Student: The target is a phosphoesterase from Bacillota. Its site spans exposed strands and the helices and loops beside them, and the binder is a 63-residue minibinder.

Target sequence: MSAEAISYVGILSDTHGYLNKIDEILAATADWPIELWLHAGDYGDDARYMAKLTNVPVIAVRGNNDRERPLEPREQLIPFKDTYIYMTHGDQFLPYNRIQEVLSLGESMGATLCVAGHSHHHCQYSDGHGLFINPGSPSLARDKSGGTFAVATYEDGFFTGRFYYLKEQPWEPPVIK

Starting binder: QRPEFNLDLVIYVNDADGDDAAERRRRYERLAEEMLEFLERRGARLDRRRRRTRTFRIRIFFQ

Computed backbone of the complex, before any changes:
Amino acid sequence: MSAEAISYVGILSDTHGYLNKIDEILAATADWPIELWLHAGDYGDDARYMAKLTNVPVIAVRGNNDRERPLEPREQLIPFKDTYIYMTHGDQFLPYNRIQEVLSLGESMGATLCVAGHSHHHCQYSDGHGLFINPGSPSLARDKSGGTFAVATYEDGFFTGRFYYLKEQPWEPPVIK
Amino acid sequence: QRPEFNLDLVIYVNDADGDDAAERRRRYERLAEEMLEFLERRGARLDRRRRRTRTFRIRIFFQ
């Protein structure tokens, strides 16, 4: 009964060494019930930096601009509550196919949330079974947003995504009811 | 027989010293234990097509 709490996952990507954006996001969300931060690559060094500033575990993948021998794998399948999260940077897919290929691959492994980056364009897509999220870039957005990150909430077997825009602060955590 | 599917989970966690370091470590260890328990339950039943077993290694890097 009380185990039906909403779970929160923070999602960043393509921070490209702009550590001040990471500082800003982590400070503004410090009181949020985020249980896990994901970083979808470019750079894994930025995810290691994040881990020094929060008590929340950080999981990352490498991106196409990461250093020669990064610690991060190219993809991760992450157990989370009673499901999986699949994460990859996504640079191995053509732009037109990326969403569908990442969703199909992650769902074939049992994921209900699939995360990618690389394009610097925030977006989400649901096929009714799983949710794809690209958080965009907080620092080098290519979607004219001025910078974004995302939070996914997990409730009753489903993920719901929400984007946050650096130009539109202050922010409130998802589902404040 | 379990099919093989190797995954390396790489988790970064805060390594700051202080009064809450032990509680932080317990939280991370509990997370890893929950992940492993979940994987054991799901790993035996996940590959309905090819009888694959997922083998996970969880590596925690203290930052």

How are mutations in the binder judged?

Tutor: Every structure and outcome comes from comparing computed models, with nothing measured. Each mutant is set against the working design, meaning the best so far.

Student: Binder Leu9 rests on target Ile78 and Pro79. Binder Tyr12 touches target Ala47 and hydrogen-bonds to Arg48, Glu72 and the Val58 backbone. How would a binder carrying L9H and Y12I fare?

Tutor: Likely worse than the start. The model cannot place this mutant reliably, so there are no new contacts to interpret.

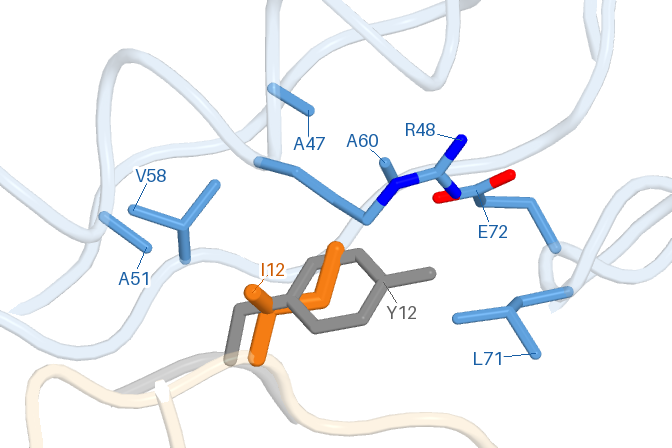
Y12I is shown near target Arg48, Val58 and Glu72, with the old side chain gray, the new one orange and target residues blue. Here and below, any dashes link polar atoms that lie close in one sampled model; the text counts only contacts that most of the models share.

Student: Binder Asp8 grazes target Pro73 and Gln76, while binder Phe38 lies against target Pro79, Asp82, Thr83 and Tyr84. True or false: D8P with F38R weakens predicted binding.

Tutor: False; predicted binding improves, and this becomes the working design. Pro8 still only grazes the target. Arg38 keeps target Pro79 and hydrogen-bonds to the Lys81 and Thr83 backbone. Arginine may suit that loop's carbonyls, and proline may stiffen the binder, but their effects cannot be separated.

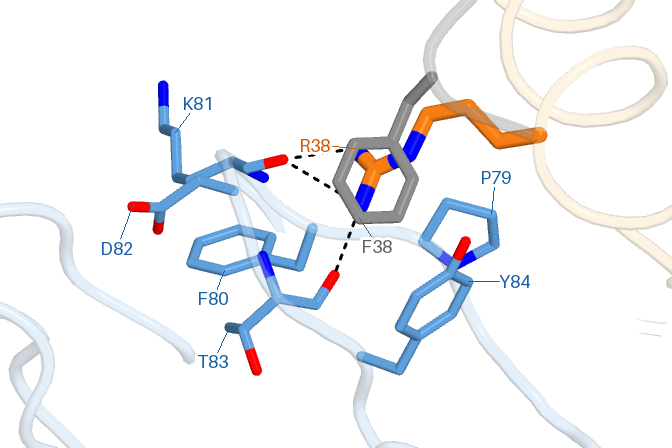
F38R is shown beside target Pro79, Lys81, Thr83 and Tyr84.

Student: Binder Phe5 and Arg54 have no stable contact at this stage. Does the mutant with F5R and R54L lose predicted affinity?

Tutor: No, it shows a large predicted gain, and both mutations are kept. Arg5 forms a salt bridge with target Glu75 and touches Leu105, while Leu54 meets target Met109. Pairing opposite charges at one spot and nonpolar side chains at another probably explains it.

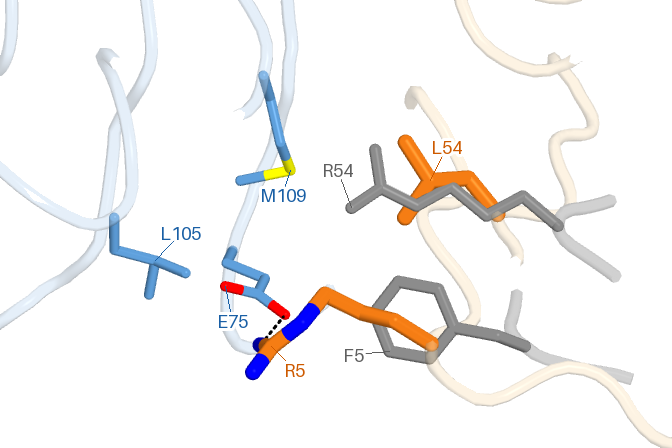
F5R and R54L are shown with target Glu75, Leu105 and Met109, the old binder overlaid on the new pose.

Student: Binder Leu7 touches target Glu75, and binder Asn14 hydrogen-bonds to the target backbone at Ala51, Lys52 and Thr54. Rate L7K with N14M: helps, hurts or neutral?

Tutor: It hurts badly in the prediction. The binder shifts, Lys7 finds no lasting partner, and binder Arg5 loses its salt bridge. Met14 touches target Leu53 and Thr54 and bonds to Ala51 through its backbone, but its side chain presumably cannot replace the amide's hydrogen bonds.

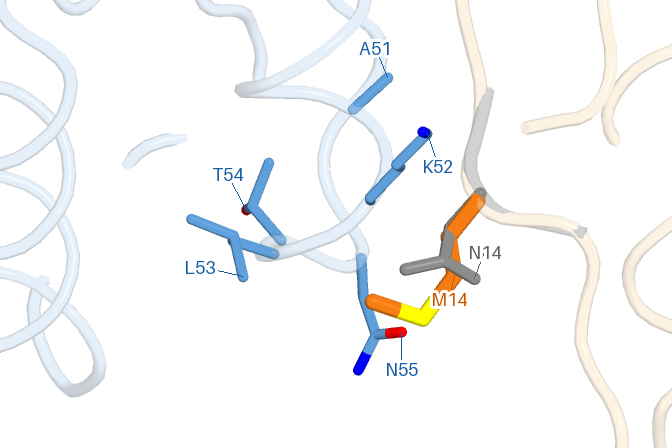
N14M is shown with target Ala51, Lys52, Leu53 and Thr54.

Student: Binder Ala22 has no regular contact, while binder Arg42 touches target Tyr84 and bonds to the Met109 backbone. How would A22E with R42L fare?

Tutor: Likely better, so both join the working design. Glu22 stays off the target, and Leu42 gives up the hydrogen bond but keeps target Tyr84. Binder Leu7 gains target Leu77, and binder Arg52 gains target Met109. Leucine may suit this largely nonpolar patch, though Glu22 could also contribute.

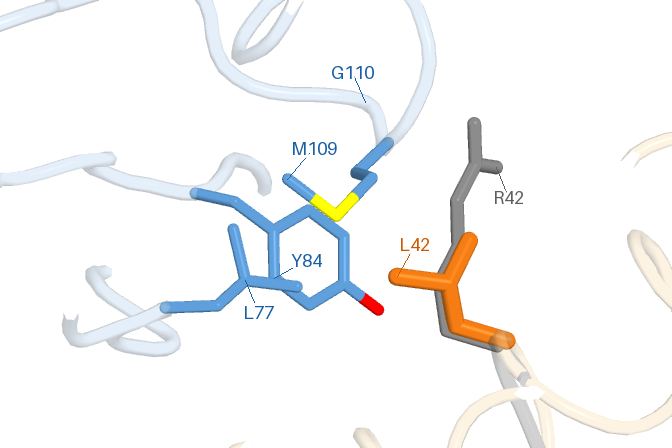
R42L is shown among target Leu77, Tyr84 and Met109.

Student: Binder Tyr28 lies on target Pro57 and bonds to the Asn55 backbone; binder Leu36 has no consistent contact. True or false: Y28R with L36E weakens predicted binding.

Tutor: True, it is expected to bind less well. Neither new residue engages the target, and packing against target Glu75 and Ile59 loosens. Losing the tyrosine's ring and hydroxyl is a plausible cause.

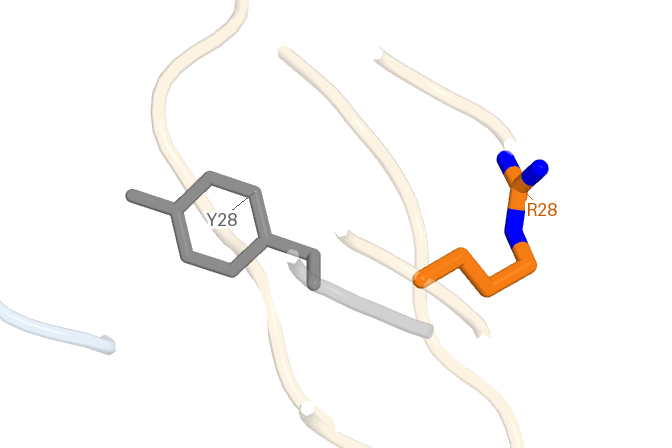
Y28R is shown with the old binder overlaid on the new pose and no target residue near enough to draw.

Student: Binder Gln63 touches target Arg48 and Ala51. Does pairing Q63V with that same Y28R cost predicted affinity?

Tutor: Yes, the predicted loss is large. Val63 keeps both neighbors and adds target Lys52, but Arg28 again abandons target Asn55 and Pro57. That casts suspicion on Y28R, although the contacts do not explain why this pair falls further.

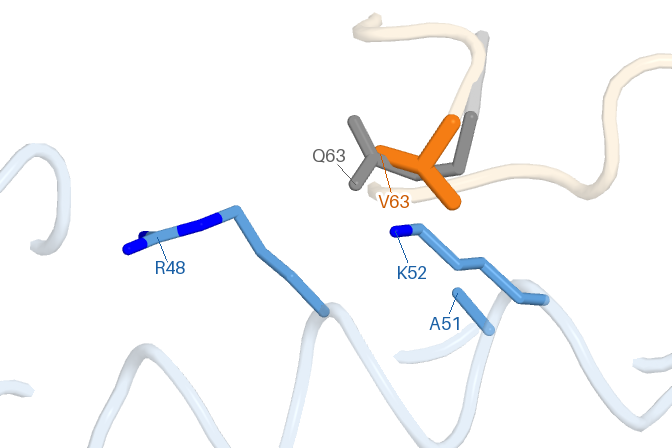
Q63V is shown with target Arg48, Ala51 and Lys52.

Student: Binder Tyr12 sits against target Ala47, Arg48, Val58 and Glu72, and binder Leu54 against target Met109. Does Y12E with L54E help, hurt or change nothing?

Tutor: It is predicted to hurt greatly. Glu12 holds on to target Val58 but brings a negative charge close to Glu72, and Glu54 leaves target Met109. Repulsion and lost packing probably both count.

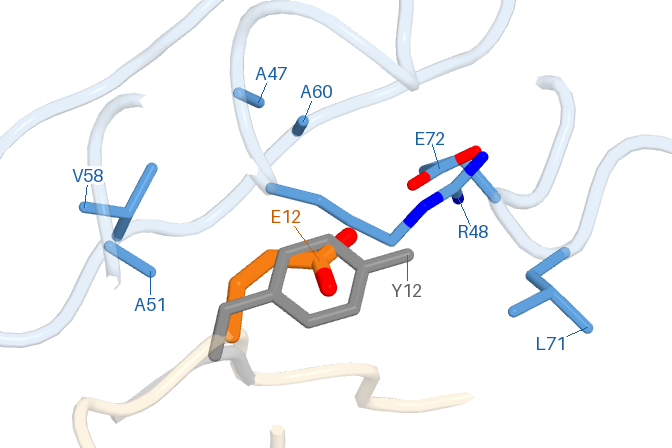
Y12E is shown near target Arg48, Val58 and Glu72.

Student: Suppose Y12K replaces that tyrosine, and R38L replaces the arginine that touches target Pro79 and bonds to Lys81 and Thr83. How would the binder fare?

Tutor: Likely far worse. Lys12 touches only target Arg48, losing the backbone pairing with Val58. Leu38 keeps target Pro79 but not the arginine's bonds to the loop. Both anchors seem weakened.

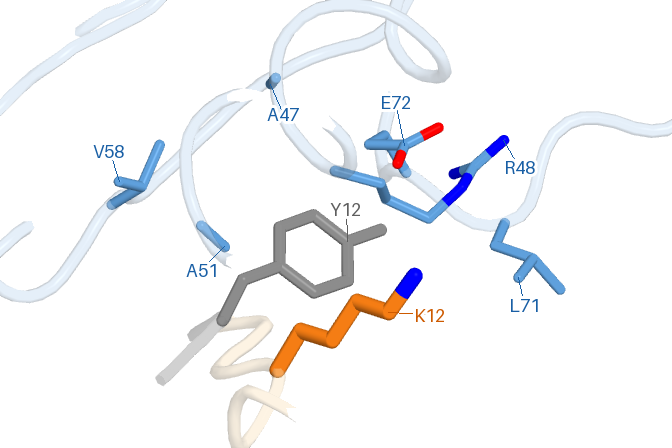
Y12K is shown near target Ala47, Arg48, Val58 and Glu72.

Student: Binder Met35 touches target Pro79, and binder Leu46 touches target Met109. True or false: M35I with L46R lowers predicted affinity.

Tutor: True, predicted affinity drops sharply. Both new residues keep those partners, although binder Arg52 loses target Met109. The contacts explain little; a charge beside methionine or a beta-branched residue in the helix may be unfavorable.

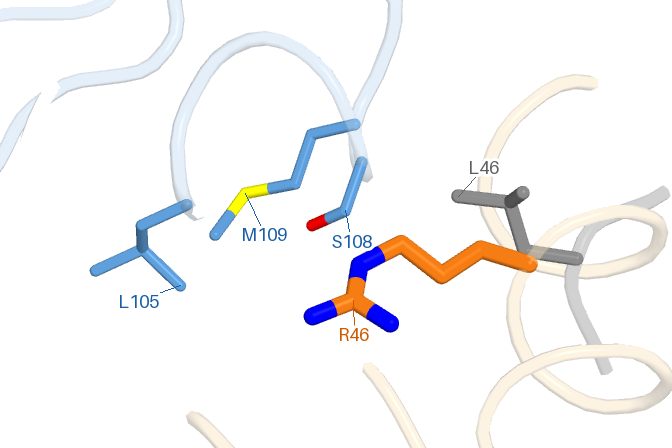
L46R is shown with target Leu105, Ser108 and Met109.

Student: Binder Asn14 bonds to target Ala51, Lys52 and Thr54, and binder Tyr28 holds target Asn55 and Pro57. Does the mutant with N14Q and Y28E lose modelled affinity?

Tutor: Yes, a loss is predicted. Of those backbone bonds, Gln14 keeps only the one to target Lys52, and Glu28 disengages. The longer amide may fit poorly, but Tyr28's removal could also account for it.

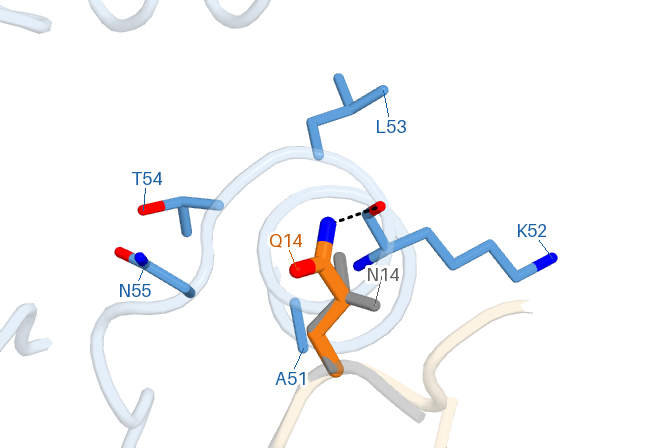
N14Q is shown with target Lys52, Thr54 and Asn55.

Student: Binder Arg5 pairs with target Glu75, and binder Arg38 bonds to target Lys81 and Thr83. How do you rate R5Y with R38W?

Tutor: It hurts severely in the model. Tyr5 has no stable partner, and Trp38 merely brushes target Lys81. These aromatic rings apparently cannot replace arginine's charge and flexible hydrogen bonding.

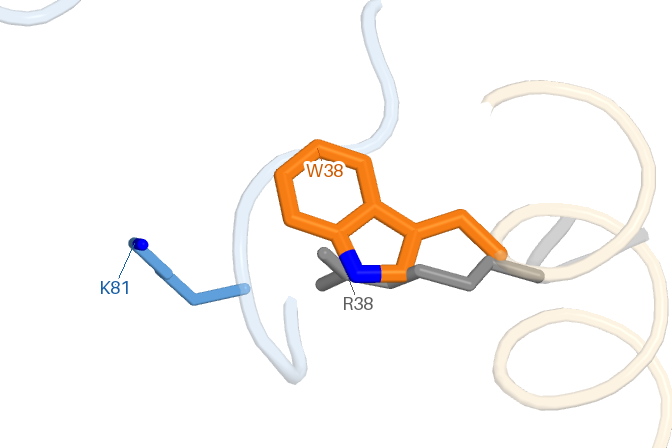
R38W is shown near target Lys81, the old binder overlaid on the new pose.

Student: Binder Tyr12 covers target Ala47, Arg48, Val58 and Glu72, while binder Phe56 skims target Leu77. What would you expect from Y12Q with F56Y?

Tutor: Likely a much worse result than the working design. Gln12 keeps the hydrogen bonds to target Val58 and Glu72 but loses packing against Ala47 and Glu72, and Tyr56 makes no lasting contact. This suggests the ring at position 12 matters, though F56Y may share the blame.

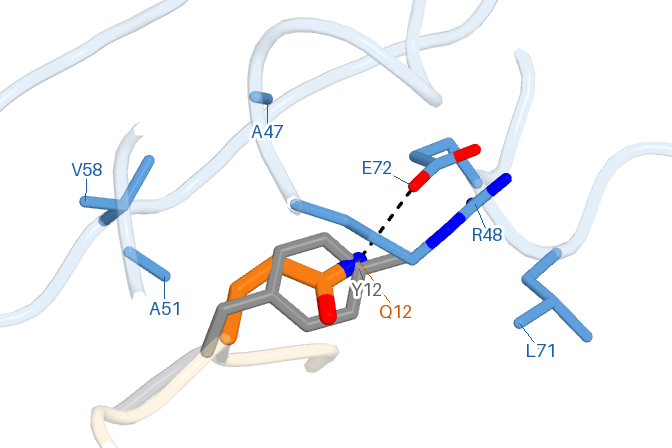
Y12Q is shown near target Ala47, Arg48, Val58 and Glu72.

Student: Binder Leu7 rests on target Glu75 and Leu77, and binder Arg38 grips the target's Lys81 loop. True or false: L7K with R38P weakens predicted binding.

Tutor: True, it is predicted to bind far less well. Lys7 forms a salt bridge with target Glu75, but binder Arg5 loses its own. Pro38 touches target Pro79 and Tyr84, yet lacks the bonds to Lys81 and Thr83 and may strain the binder's helix.

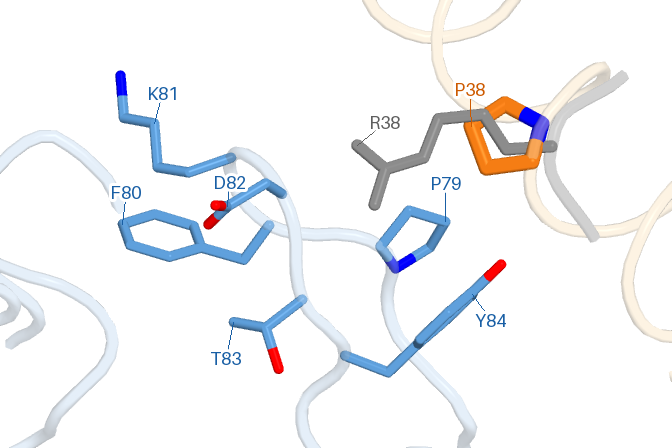
R38P is shown beside target Pro79, Lys81, Thr83 and Tyr84.

Student: Binder Leu9 lies against target Ile59 and Gln76, and binder Val13 just reaches target Ala51 and Pro57. Does L9R with V13F cost predicted affinity?

Tutor: Yes, a great deal in the model. Phe13 settles on target Pro57, but Arg9 leaves target Ile59 and only skims Gln76 and Leu77. A charged group probably suits that hydrophobic surface poorly.

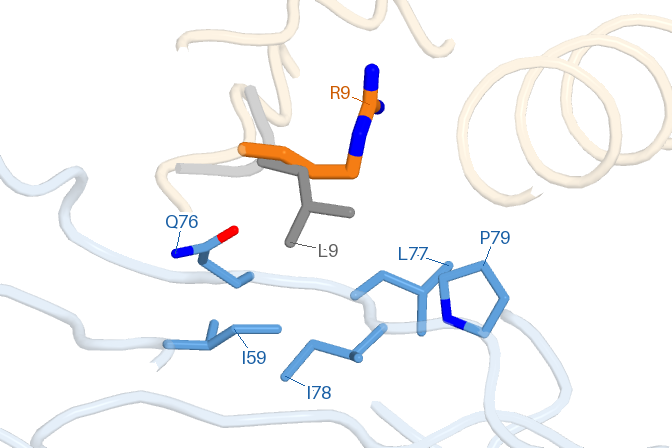
L9R is shown with target Ile59, Gln76 and Leu77.

Student: Binder Arg5 contacts target Glu75 and Leu105, and binder Leu39 nestles among target Leu77, Pro79 and Tyr84. Is R5Y with L39A helpful, harmful or neutral?

Tutor: Very harmful, by prediction. Tyr5 again finds no partner, and Ala39 hardly reaches target Pro79 and Tyr84. The missing salt bridge and an underfilled hydrophobic patch are the likely costs.

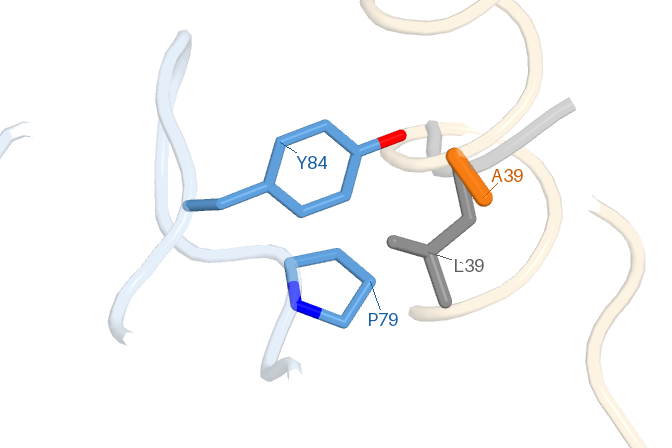
L39A is shown with target Pro79 and Tyr84, the old binder overlaid on the new pose.

Student: Binder Arg52 bonds to target Ser108 and touches Met109, while binder Gln63 meets target Arg48 and Ala51. How would R52N with Q63Y fare?

Tutor: Likely on par, so the working design stays. Asn52 lets go of the target, while Tyr63 keeps its neighbors and adds target Lys52. The changes may cancel, or neither may matter much.

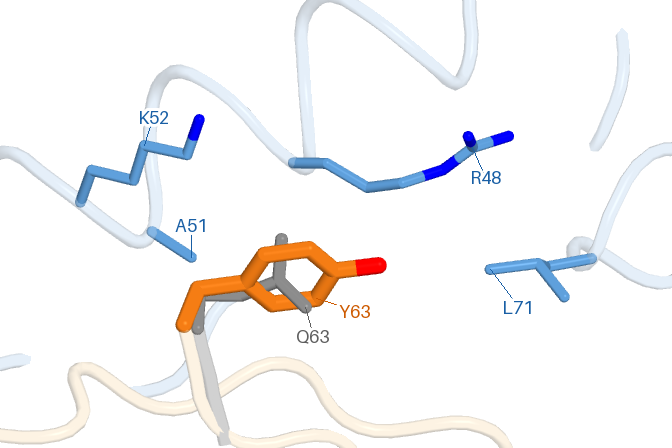
Q63Y is shown with target Arg48, Ala51, Lys52 and Leu71.

Student: Which design is best overall?

Tutor: The one carrying F5R, D8P, A22E, F38R, R42L and R54L. It is predicted to bind far better than the start, with a confidently modelled interface.

Final binder: QRPERNLPLVIYVNDADGDDAEERRRRYERLAEEMLERLERLGARLDRRRRRTLTFRIRIFFQ

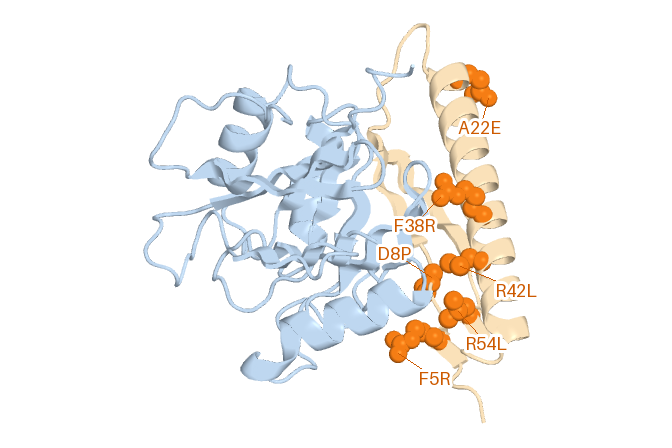
The final complex is shown with the target pale blue, the binder pale orange and side chains that differ from the start as orange spheres.

Student: What does this target want from a binder?

Tutor: The mutations come in pairs, so lessons about single positions are inferences. Along the binder's second strand, the predictions favor hydrophobic Leu9 against target Ile59, aromatic Tyr12 across target Ala47, Arg48, Val58 and Glu72, and the short amide of Asn14 bonding to the target backbone. Nearby, they favor binder Tyr28 against target Asn55 and Pro57.

They also favor arginine at binder position 5, for target Glu75, and at 38, for the backbone of target Lys81 and Thr83. Leucines at binder positions 39, 42, 46 and 54 suit the patch formed by target Leu77, Pro79, Tyr84 and Met109.

The predictions disfavor replacing either of those tyrosines, putting charges at binder positions 9, 46 or 54, shrinking binder Leu39, or trading the arginines at 5 and 38 for aromatic or nonpolar side chains.